Side-chain edits in a minibinder against myelin protein zero-like 1 like

The target is myelin protein zero-like 1 like, from Percomorphaceae.

Target sequence: VTNAFPDTILSFLFSHQTVTGPACAITIYADSEVIVQNGTTAVLRCTFDSSEVVTKATSVSWTFQSNQPDSFGFILYFSDGKAYPGQEEFKHRVQFVGDINKKDASIQLSPAQFSDNGTFFCDVKNPPDVSGTQGRTELRVVQK

Starting binder: DEEEEIFEKLIELLMELQQELWDRLKQRYRRLDQMERQGTSGAERRRLRREKQEVKEKMRMLIKIFTELLQEVAAAKAAEEEQ

In silico complex, binder last:
Amino acid sequence: VTNAFPDTILSFLFSHQTVTGPACAITIYADSEVIVQNGTTAVLRCTFDSSEVVTKATSVSWTFQSNQPDSFGFILYFSDGKAYPGQEEFKHRVQFVGDINKKDASIQLSPAQFSDNGTFFCDVKNPPDVSGTQGRTELRVVQK
Amino acid sequence: DEEEEIFEKLIELLMELQQELWDRLKQRYRRLDQMERQGTSGAERRRLRREKQEVKEKMRMLIKIFTELLQEVAAAKAAEEEQ
């Protein structure tokens, strides 16, 4: 009987250093700008093109940066069919609406608030396709 | 199974830790901002603005570090399940 816990931890520490396969690029597509009215739903598109099929190792990180630093950080992490909410400001307003098996990592933000003005980043890793530029969307929330 | 649960708990712990560190940085930023508004000299305000910028840089670093950690955990989870 092997103790999986130590092997798991050691594999985590060395997996970054022991990857020997060819690094392949992943291309992430996102709208450069999304404009929505305050109180409505913002859809932040993120799709990707990868030479590999989606697996359980595929992960998505959505982060947010604004000019105001207290509206800043992780909004959602998605891995192996589960979404993990990030910061409290977004926790009850963000939803993963993509289909990872169709290479769609899009999220929905509802209701959109003026505090959401800023830049949203979508980062997708689909090992061994881990090299690429994260998607970047400027969200502008306006009054109607 | 038990291995899958351990990795899921690790992801949850990493998300919780980043929230804790984020809250500490946010609190520090708010204190510096309050001090800047109460500042009595231009030199003191400039120093406080620089300190606020340093906190923002730490917030960006926090995102980068945890993004990389989470991705490594996801990869390790997938590799363990293949065994």

All structures and binding outcomes described here are computed, not measured.

1. The edit p.Gln71His merits attention because it is predicted to improve binding over the starting design. In the binder's second helix, Gln71 packs against target Lys125. Histidine keeps this contact, packs along target Ser59, Val60 and Ser61, and hydrogen-bonds to both serines as the pose shifts. A polar ring plausibly suits this hydroxyl-bearing strand. The mutant becomes the template, the best design so far and the basis for further edits.

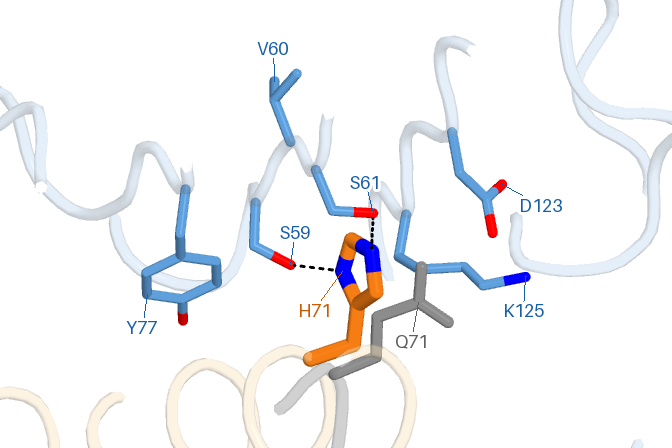
Binder p.Gln71His near target Ser59, Ser61 and Lys125, with the old side chain gray, the new one orange and target residues blue. These views use one predicted model apiece and draw its polar contacts as dashes; only those that persist from model to model count as bonds in the text.

2. The p.Arg60Ile + p.Ile63Thr mutant is expected to bind far more weakly than the template. In the second helix, Ile60 retains arginine's packing on target Phe72, while binder Thr63 still touches target Thr63 but loses target Gly73. Removing a charge or placing a hydroxyl near aromatic residues could be costly, but the two effects cannot be separated.

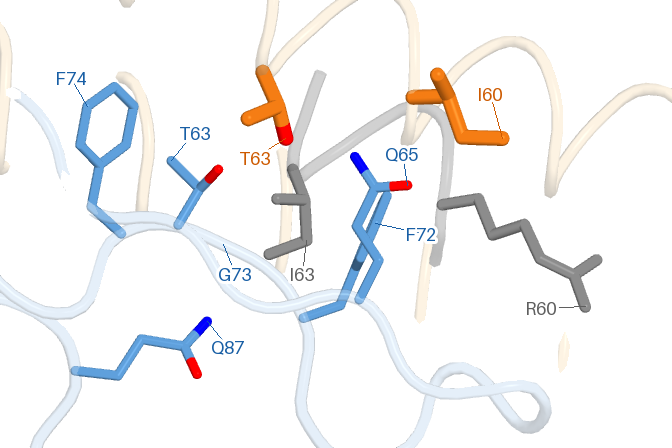
Binder p.Arg60Ile + p.Ile63Thr near target Thr63, Phe72 and Gly73.

3. For p.Ile6Ala + p.His71Thr, the computed verdict is a loss. Binder position 6, in the first helix, has no steady target contact in either form. Thr71 packs only on target Lys125, and the pose shifts. Threonine may be too short to reach the target serines, although the alanine could also contribute.

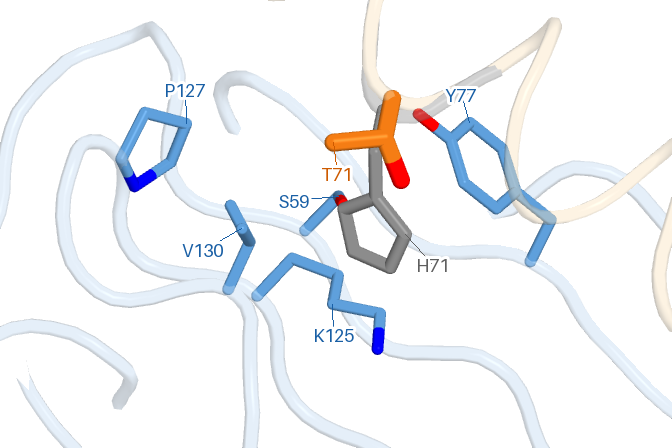
Binder p.His71Thr near target Ser59 and Lys125, with the old binder superposed on the new pose.

4. For predicted binding, p.Tyr29Thr is neutral. Tyr29, in the binder's first helix, packs on target Asp70, whereas the smaller threonine makes no steady contact. This loop contact appears dispensable, and the template is unchanged.

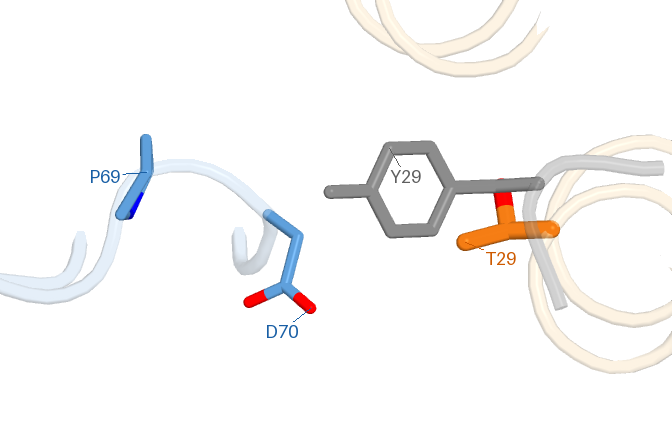
Binder p.Tyr29Thr near target Pro69 and Asp70.

5. The pair p.Lys56Asn + p.His71Trp is of interest because it severely impairs modelled binding. Binder Lys56 lies against target Pro69 and Phe72, while asparagine only grazes the proline. Trp71 gives up the serine hydrogen bonds and packs on target Lys125, Pro127 and Val130 in a shifted pose. The bulkier ring may fit poorly, but either edit could be responsible.

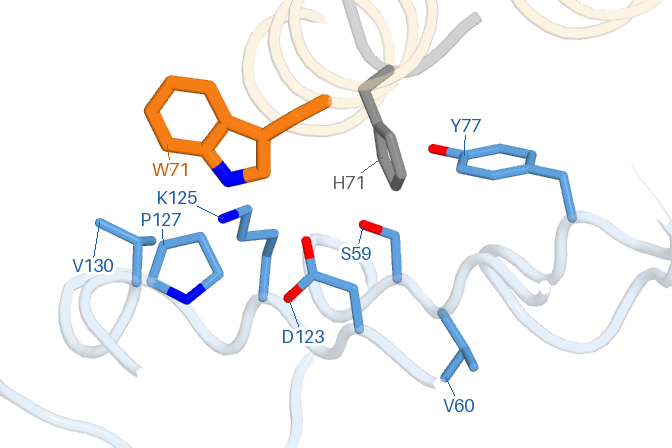
Binder p.His71Trp near target Ser59, Lys125, Pro127 and Val130.

6. The p.Arg30Trp mutant is predicted to bind more weakly than the template. Arg30, in the binder's first helix, brushes target Asp70, and tryptophan finds no steady partner. A positive charge may suit this acidic loop even with little direct contact.

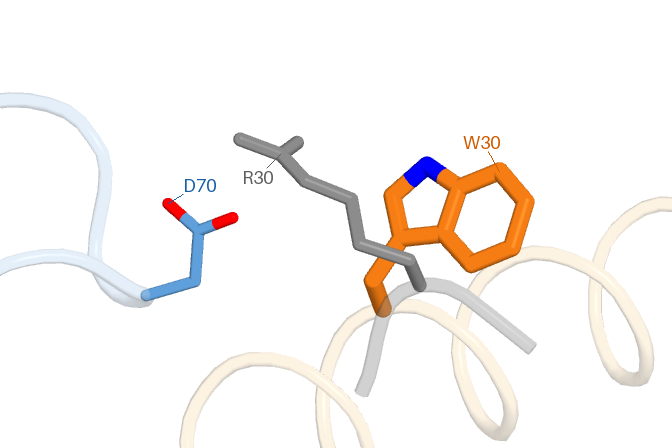
Binder p.Arg30Trp near target Asp70.

7. For p.His71Asn, the computed verdict is neutral. Binder Asn71 loses the ring's packing and its hydrogen bond to target Ser61, but bonds to target Ser59 and Tyr77. Histidine and asparagine both reach Ser59, unlike glutamine, threonine and tryptophan, suggesting that well-placed hydrogen bonding matters more than bulk. The template keeps histidine.

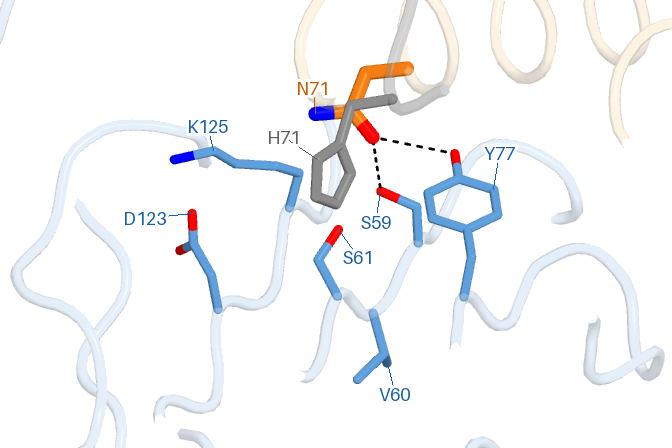
Binder p.His71Asn near target Ser59, Ser61 and Tyr77.

8. For predicted binding, p.Phe7Met is detrimental. Neither side chain at this position in the binder's first helix touches the target steadily, so the contacts leave the result unexplained.

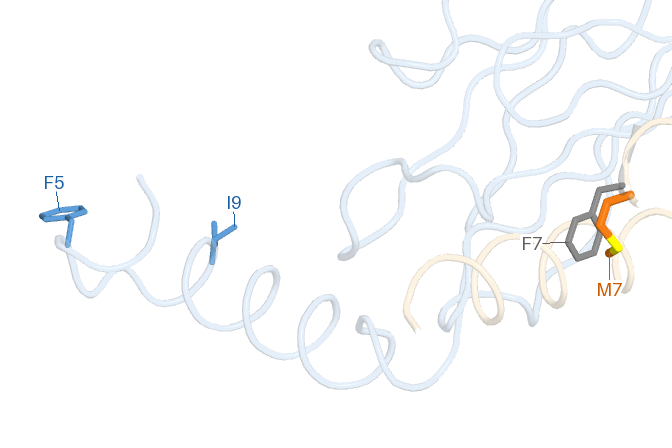
Binder p.Phe7Met near target Phe5 and Ile9.

9. The edit p.Arg60Asp deserves a look because it is predicted to impair binding. Binder Arg60 packs on target Phe72, which aspartate scarcely reaches. A long cationic side chain probably suits an aromatic ring better than a short anionic one. Contact alone may not suffice, since isoleucine preserved it in the much poorer mutant 2, albeit alongside another edit.

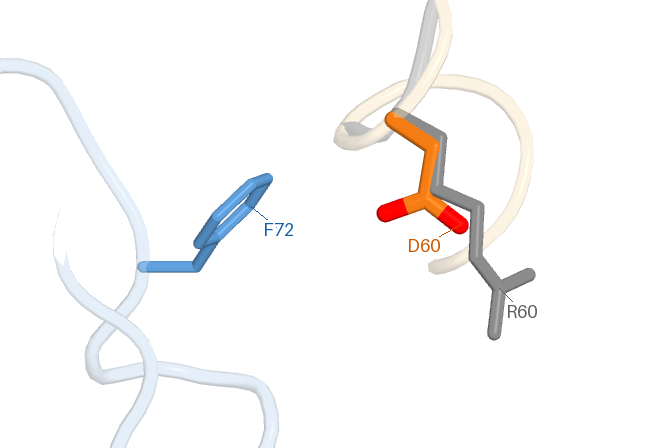
Binder p.Arg60Asp near target Phe72, with the old binder superposed on the new pose.

10. The p.Trp22Ser + p.Met59Gln mutant is expected to bind more strongly than the template. In the first helix, Trp22 packs on target Phe72 and Gln87, whereas serine hydrogen-bonds to the Phe72 backbone. In the second, Gln59 packs on Phe72, which methionine only skims. The pose shifts, and binder Lys26 and Arg30 gain packing on target Ser71 and Asp70, respectively. Removing bulk may let this loop settle against the binder, though neither edit is tested alone. Both enter the template.

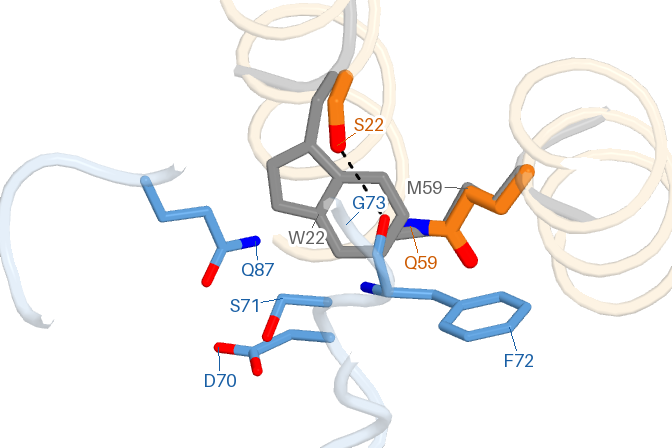
Binder p.Trp22Ser + p.Met59Gln near target Asp70, Ser71, Phe72 and Gln87, with the old binder superposed on the new pose.

11. For p.Glu4Asp, the computed verdict is neutral. Near the start of the binder's first helix, either acid lies close to target Asp80. Shortening the side chain presumably leaves the repulsion in place, and the edit is not retained.

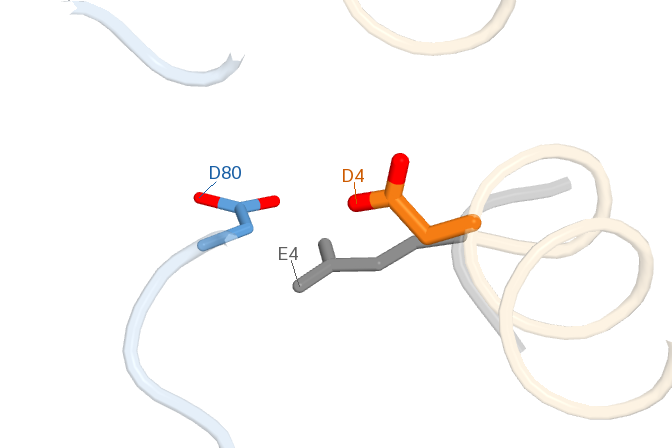
Binder p.Glu4Asp near target Asp80.

12. For predicted binding, p.Leu62Arg is neutral. Leu62, in the second helix, only grazes target Leu10, Leu13 and Phe14. Arginine hydrogen-bonds to the backbone of target Phe72, but binder Ser22 loses its own bond to that backbone and binder Lys26 its loop contacts. These changes may cancel, and the template stands.

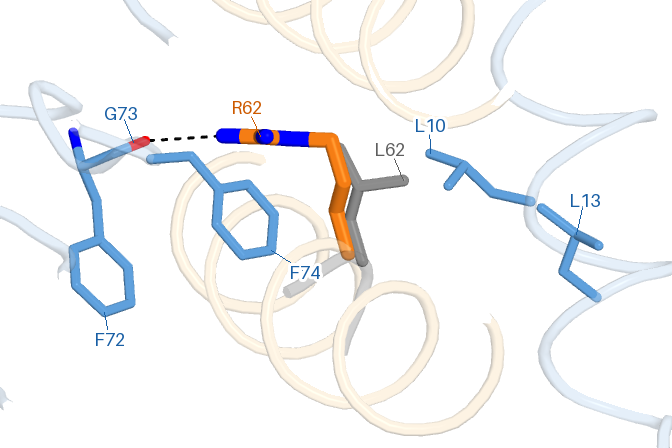
Binder p.Leu62Arg near target Leu10, Leu13 and Phe72.

13. The pair p.Lys26Arg + p.Lys58Trp is worth noting because it leaves modelled binding about the same. Binder Arg26 keeps lysine's charge and its packing on target Ser71, but loses target Asp70. Binder Trp58 loses lysine's contact with target Phe14. Both contacts seem expendable, unless the edits offset each other, and neither edit is kept.

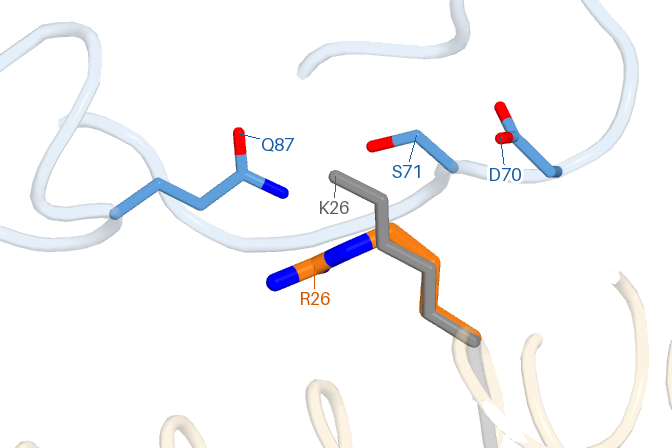
Binder p.Lys26Arg near target Asp70 and Ser71, with the old binder superposed on the new pose.

14. The p.Leu70Asp mutant is expected to bind more weakly than the template. Leu70, in the binder's second helix, packs on target Phe74 and Tyr77, and its backbone hydrogen-bonds to Tyr77. Aspartate keeps both Tyr77 interactions but loses Phe74. The likely cost is a charge where nonpolar carbon had covered aromatic rings.

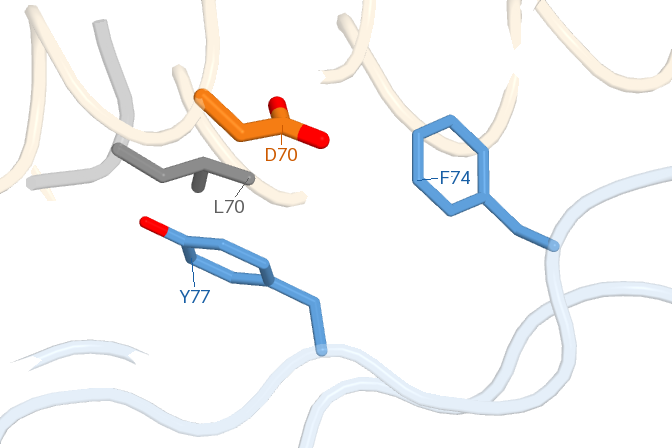
Binder p.Leu70Asp near target Phe74 and Tyr77.

15. For p.Arg28Met, the computed verdict is a loss. Arg28, in the binder's first helix, forms a salt bridge with target Asp7. Uncharged methionine makes no steady contact, and the pose shifts, suggesting that the bridge helps position the binder.

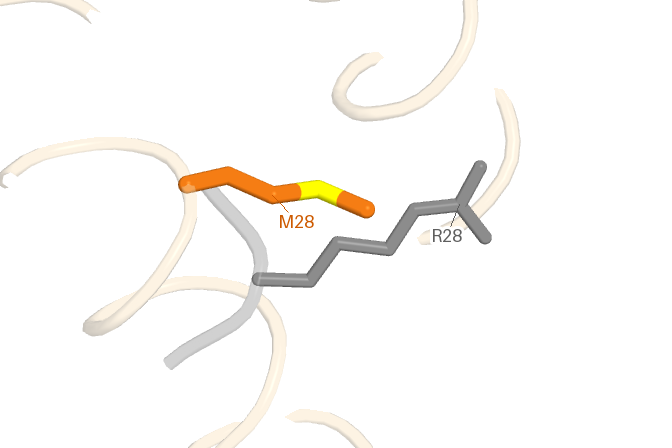
Binder p.Arg28Met, with the old binder superposed on the new pose and no target residue near enough to draw.

16. For predicted binding, p.Ile11Met is detrimental. Both side chains pack from the binder's first helix onto target Tyr77 and Tyr84, so local contacts offer little explanation. Branched isoleucine may hold the pose better than flexible methionine, since the bond between binder Ser22 and target Phe72 also disappears.

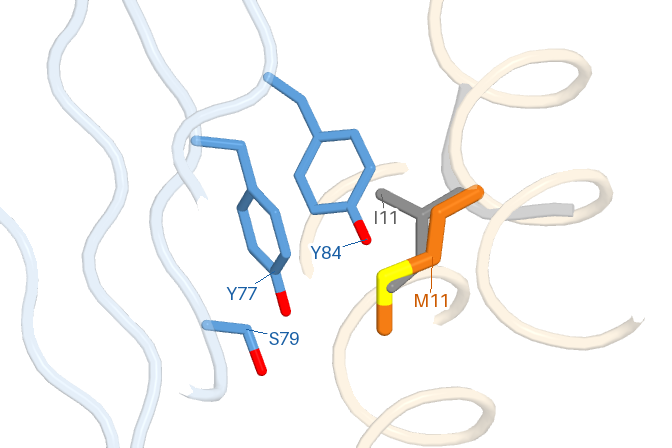
Binder p.Ile11Met near target Tyr77 and Tyr84.

17. The edit p.Ile63Val merits attention because it is predicted to improve binding. Binder Ile63 packs on target Thr63, Phe72, Gly73 and Phe74, while valine touches only the two phenylalanines. A smaller side chain that remains nonpolar may fit more comfortably. Threonine, present in mutant 2, is similar in size but polar. Valine enters the template.

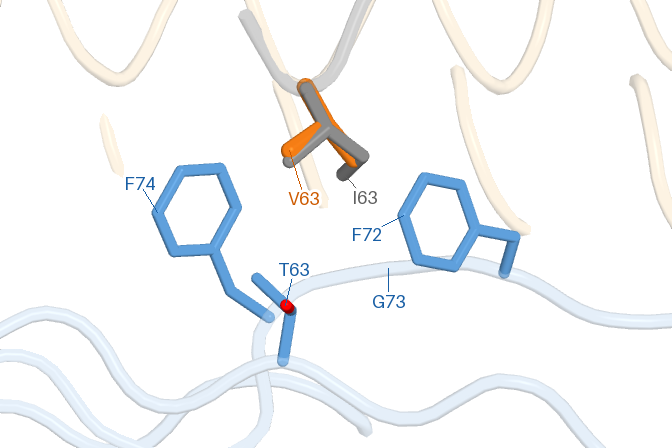
Binder p.Ile63Val near target Thr63, Phe72, Gly73 and Phe74.

The best design overall carries p.Trp22Ser + p.Met59Gln + p.Ile63Val + p.Gln71His. It is predicted to bind far better than the starting design, with a confidently modelled interface.

Final binder: DEEEEIFEKLIELLMELQQELSDRLKQRYRRLDQMERQGTSGAERRRLRREKQEVKEKQRMLVKIFTELLHEVAAAKAAEEEQ

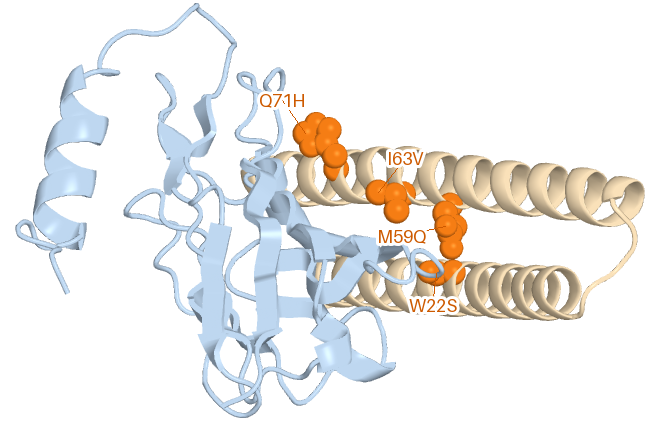
The final complex, with the target pale blue, the binder pale orange and side chains that differ from the start as orange spheres.

The predictions favor nonpolar cover for the target's aromatic residues Phe72, Phe74, Tyr77 and Tyr84. Binder Ile11, Val63 and Leu70 supply it, together with the untested Met15 and Phe66. At binder position 71 they favor a compact hydrogen-bonding side chain, histidine or asparagine. The bonds to the target serines remain uncertain, however, because His71 in the final model only packs on target Lys125 and Pro127.

Around the target segment from Pro69 to Phe72, the predictions favor the polar binder pair Ser22 and Gln59, with arginine kept at positions 30 and 60. Binder Arg28 is also preferred, although its salt bridge is not seen in the final model, as is Phe7, for unexplained reasons. The predictions count against aspartate at binder positions 60 and 70, methionine at 7, 11 and 28, and tryptophan at 30. Less certainly, since these came in paired edits, they also disfavor threonine at 63 and threonine or tryptophan at 71.